# Design review: a minibinder against mRNA interferase

The starting design was a helical minibinder of 67 residues, modelled against an mRNA interferase. All structures and outcomes here were computed rather than measured, so they are plausible predictions that remain untested.

Target sequence: MELKQYEIVLVNLDSTMSSEVKKTRPCVILSPNEMNKYLRTIVIAPITHSSKNYPTRIAIIGKTTDGWIMLDQIRTIDRQRIIKALGTISEKEIYAVKSIIKETFVD

Starting design: PSEFYKEFVEFAKENGYELTKESVTEIFEKFIKSEGFGIVLENEENKEGLKPLAEDYYEMYLEELKQ

Binder residues F4, I32, F37, V40 and L53 surrounded target M35, with F37 also reaching target L30, S31, P32 and V43. Binder I39 lay against target V43, R75 and T76. From the binder's fourth helix, L50 met target L39, while P52 and L53 rested on target Y38. Hydrogen bonds linked binder S2, N46 and D56 to target E34, T41 and Y38, respectively.

## 1. F4R

F4R, in the binder's first helix, was predicted to be severely damaging. The phenylalanine had covered target P32, E34 and M35, and with arginine the model could not place the binder reliably. A charged group probably suited the nonpolar proline and methionine poorly, even with a glutamate nearby.

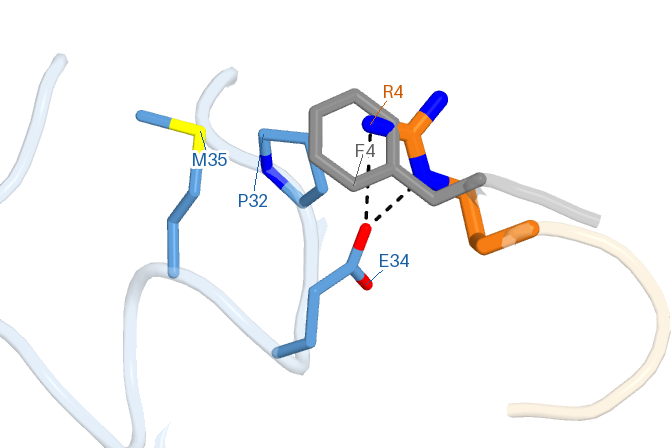
F4R beside target P32, E34 and M35, with the old side chain gray, the new one orange and target residues blue. Dashes in these pictures mark polar contacts in a single prediction; only those that persist from model to model count as bonds in the text.

## 2. N46D

N46D, in the fourth helix, brought a predicted gain and became the running best. Like the asparagine, the aspartate rested against target T41 and hydrogen-bonded to it, so the contacts alone did not explain the result. Its negative charge may have complemented the neighbouring target R40.

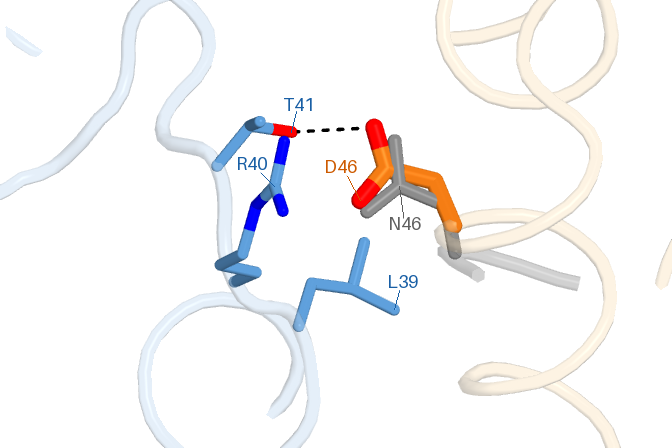
N46D with target L39, R40 and T41.

## 3. F37I

With F37I in the third helix, the design was far less likely to bind, by the model. Isoleucine still met target L30, P32, M35 and V43, but no longer S31. The surrounding packing shifted: binder I39 traded target V43 for I74, binder L50 reached target M35, and binder F4 and V40 lost target E34 and L39, respectively. The broad ring probably filled this hydrophobic patch in a way that a smaller, branched side chain could not.

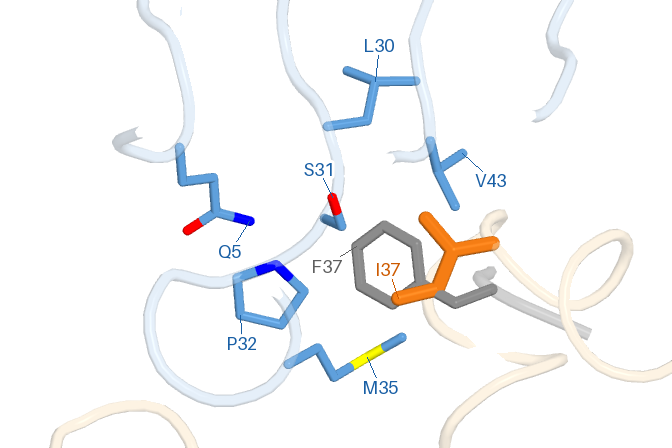
F37I among target Q5, L30, S31, P32, M35 and V43.

## 4. F4I and E45H

Combining F4I with E45H produced a large predicted loss. Binder F4 had sat over target P32, E34 and M35, while E45, in the fourth helix, had only grazed target R40. The candidate had no dependable placement on the target. Removing the ring, the negative charge or both could have been responsible.

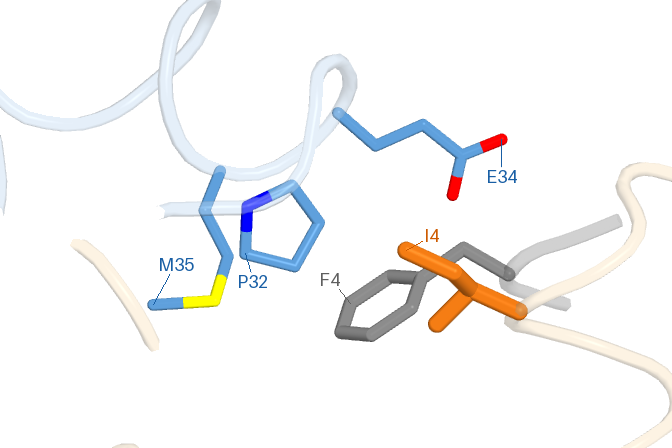
F4I with target P32, E34 and M35.

## 5. I39M

I39M, in the third helix, was predicted to be advantageous and joined N46D in the running best. Isoleucine had contacted target V43, R75 and T76, whereas methionine kept only V43. Meanwhile, binder D46 gained hydrogen bonds to the backbone of target R40 and T41. The flexible, unbranched side chain may have let the binder settle closer to that stretch, so that the benefit arose away from the change itself.

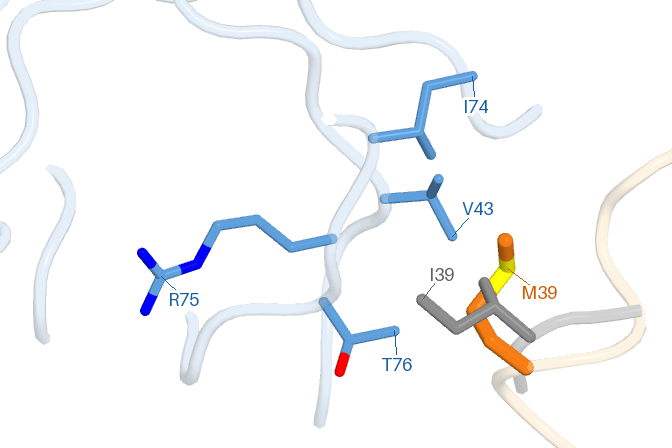
I39M near target V43, I74, R75 and T76.

## 6. I32E and D56I

The candidate carrying I32E and D56I was much less likely to bind, by the model. Binder I32, in the second helix, had touched target M35, and D56, in the fourth, had hydrogen-bonded to target Y38. No trustworthy arrangement of the complex emerged afterwards. A charge beside the methionine was a plausible cause, but the pairing left each change's share unresolved.

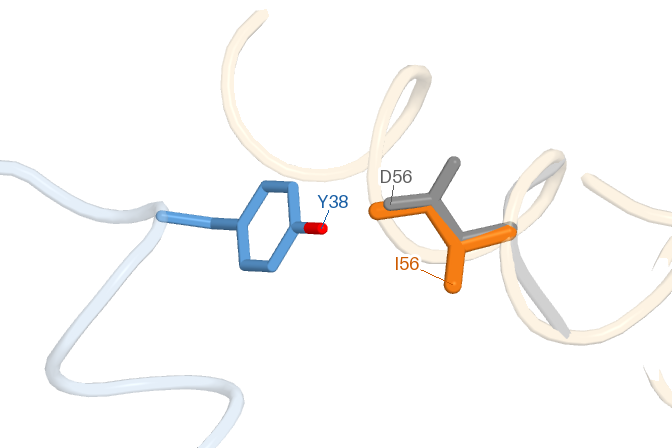
D56I beside target Y38, with the variant laid onto the earlier design's pose.

## 7. F4Y

F4Y gave a predicted loss and was not kept. Tyrosine stayed against target P32 but gave up the contacts that phenylalanine had made with target E34 and M35. Since the side chains differ only by a hydroxyl, an aromatic ring was apparently not enough: the site seemed to prefer one without a polar tip.

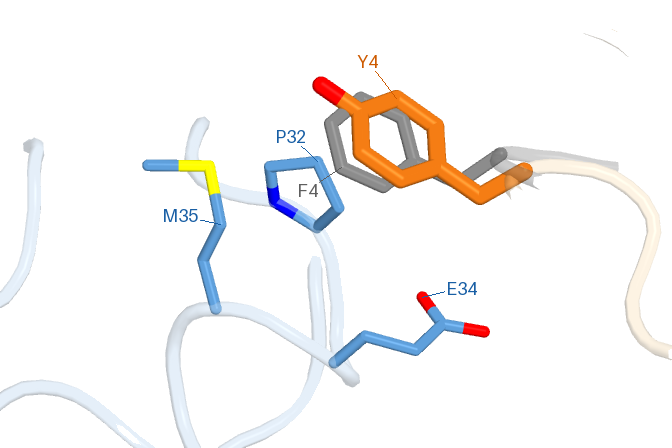
F4Y alongside target P32, E34 and M35.

## 8. L50M

L50M, in the fourth helix, was predicted to be tolerated, leaving the running best unchanged. Methionine leaned on target L39 just as leucine had. Either medium-sized nonpolar side chain appeared adequate for that contact.

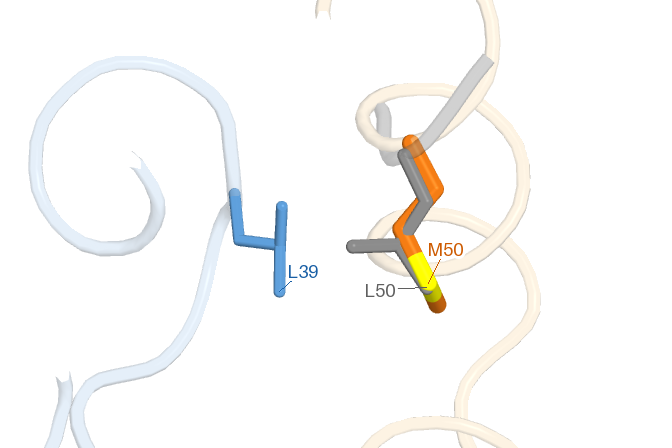
L50M next to target L39.

## 9. L50F and D56A

Together, L50F and D56A were predicted to be strongly damaging. Binder F50 kept target L39 and added M35, while A56 could not preserve the hydrogen bond to target Y38. Binder L53, between them on the same helix, lost target E34 and M35. The bulkier ring may have displaced it, although this candidate alone could not separate the changes.

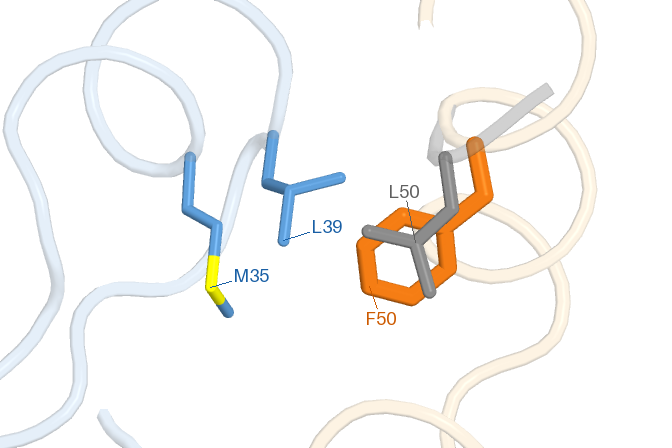
L50F with target M35 and L39.

## 10. P1S

P1S, at the binder's N terminus, made little predicted difference and was not carried forward. Proline had made no lasting contact, whereas the serine backbone hydrogen-bonded to target E34. A bond at a mobile, exposed chain end competes with water, which may explain why it added so little.

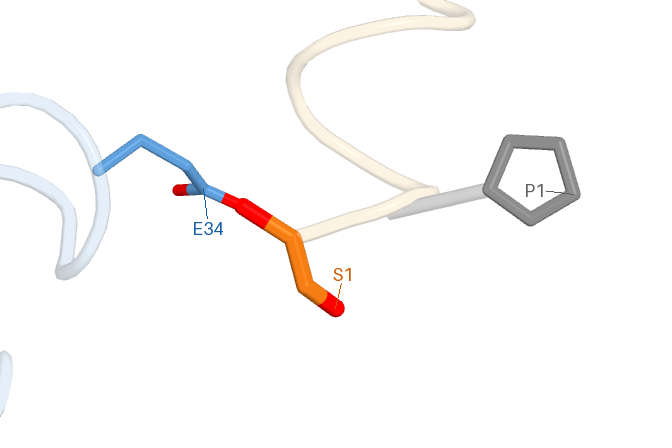
P1S near target E34, with the old binder laid onto the new pose.

## 11. E45L

A large predicted loss followed E45L. In the running best, binder E45 lay against target R40 and formed a salt bridge with it. With leucine, the binder's placement became uncertain. A nonpolar side chain was probably a poor neighbour for this charged part of the target.

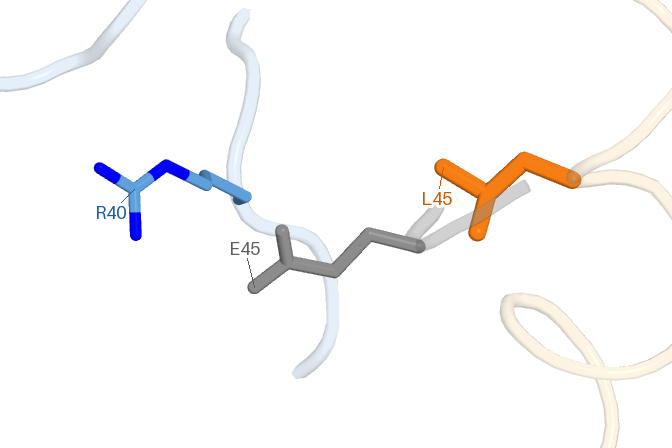
E45L beside target R40, with the variant laid onto the earlier design's pose.

## 12. N43H and P52E

N43H with P52E made the design more likely to bind, by the model, and both entered the running best. In the loop before the binder's fourth helix, N43 had only brushed target T41. Histidine rested against target T41 and T76 and hydrogen-bonded to T76. Binder E52 met target Y38, as proline had. Nearby, binder E45 gained contact with target T41 but lost its salt bridge to R40, suggesting that the bridge itself was dispensable. The histidine's new contacts offered the most visible explanation, but neither change was tested alone.

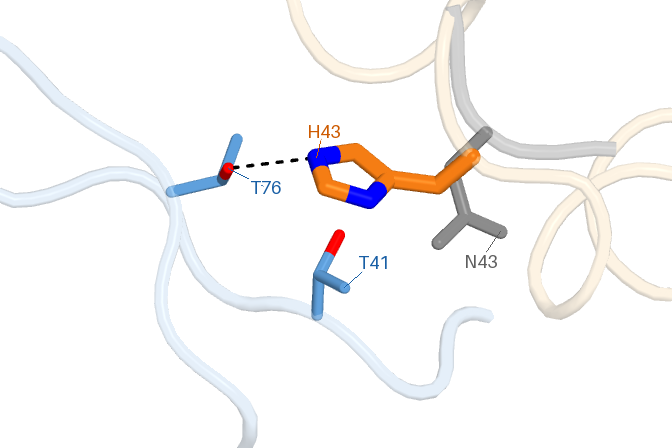
N43H with target T41 and T76.

## 13. D56N

D56N was predicted to be neutral, so the running best kept aspartate. Binder D56 had both lain against target Y38 and hydrogen-bonded to it, while asparagine hardly reached it. That interaction seemed to contribute little.

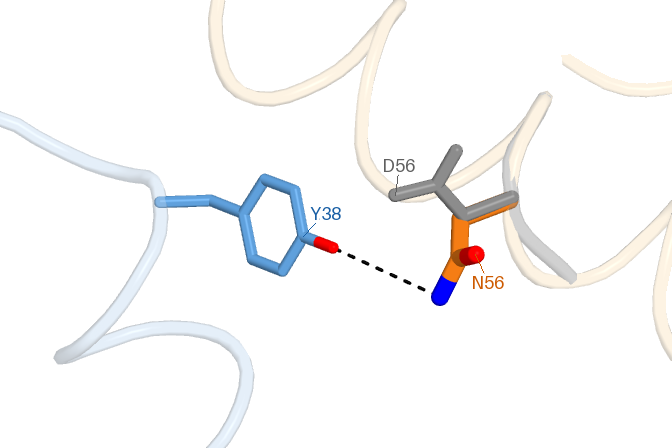
D56N next to target Y38.

## 14. D56A

On its own, D56A was predicted to be tolerated, though it was not adopted. Alanine lost the hydrogen bond and only skimmed target Y38. Target E34 gained a hydrogen bond from binder Y57 and lost contact with binder F4. This result pointed to L50F as the likelier source of damage in candidate 9, although the running best had changed since then.

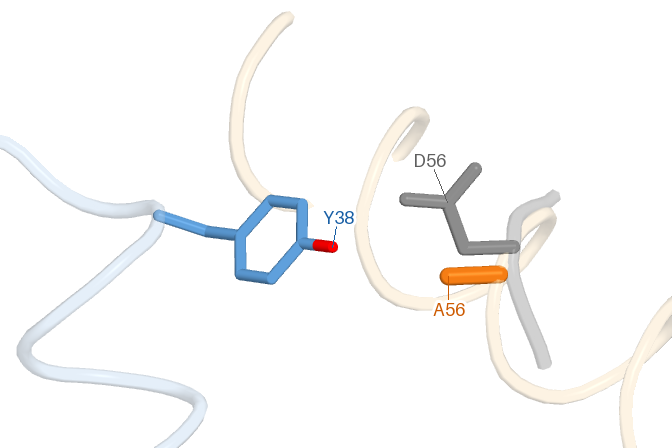
D56A beside target Y38.

## 15. E14N

E14N, in the first helix, brought neither a predicted gain nor a loss and was left out. Neither side chain made sustained contact with the target, consistent with a position outside the interface.

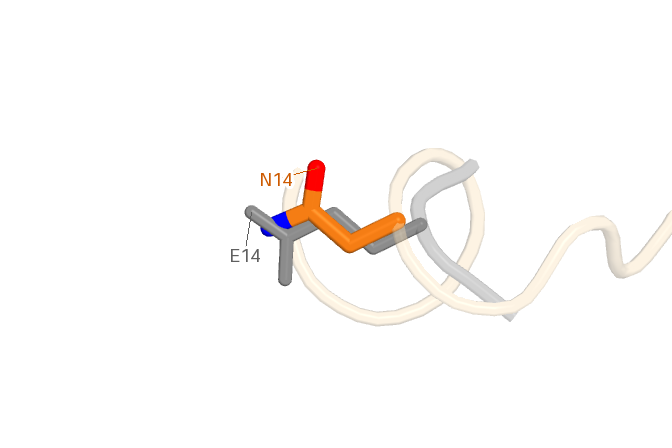
E14N, with no target residue close enough to be drawn.

## 16. E52D

With E52D, the design was about as likely to bind as before, by the model, and the running best stood. Aspartate maintained the contact with target Y38. Proline and glutamate had made it too, so this contact apparently required no particular side-chain shape.

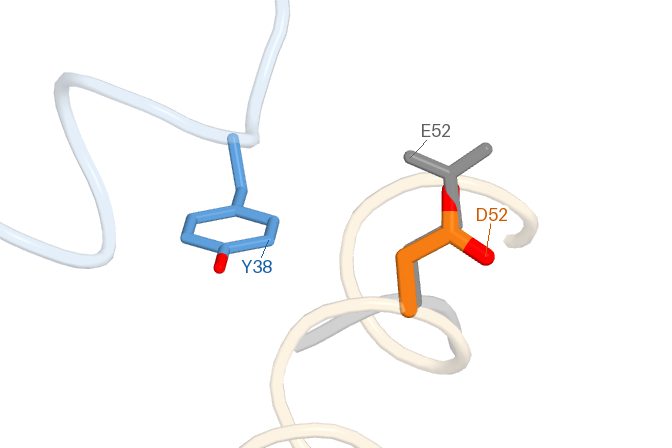
E52D with target Y38.

## The final design

The overall best was candidate 12, carrying I39M, N43H, N46D and P52E. By the model, it was far more likely to bind than the starting design, and its interface was predicted with confidence.

Final design: PSEFYKEFVEFAKENGYELTKESVTEIFEKFIKSEGFGMVLEHEEDKEGLKELAEDYYEMYLEELKQ

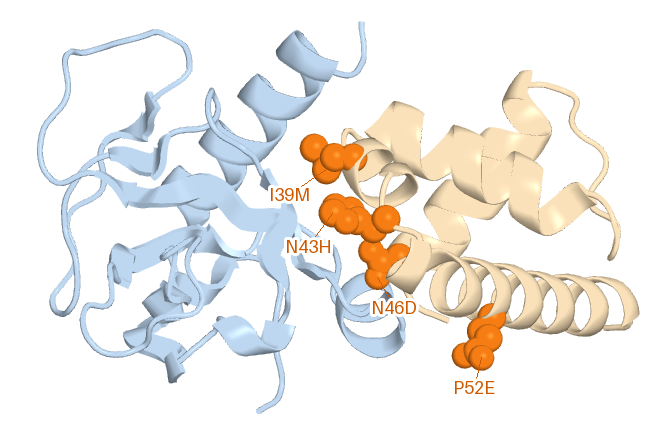
The whole final complex, with the target pale blue, the binder pale orange and side chains that differ from the start as orange spheres.

## What this target wants from a binder

The predictions favored a nonpolar cover over target P32, M35 and L39, supplied by binder F4, F37, V40, L50 and L53. Phenylalanine fared best among the residues tried at positions 4 and 37, while position 50 accepted leucine or methionine. Against target V43, methionine was preferred to isoleucine at binder position 39.

Around target R40, T41 and T76, the predictions favored polar binder residues: glutamate at 45, a hydrogen-bonding aspartate at 46, and histidine at 43, whose benefit was seen only together with P52E. Single changes at binder positions 1, 14, 52 and 56 mattered little.

The model argued against polar or charged groups at binder position 4, a smaller branched residue at 37 and a nonpolar one at 45. More tentatively, because they appeared only in paired changes, it also disfavored a bulky ring at 50 and a negative charge at 32.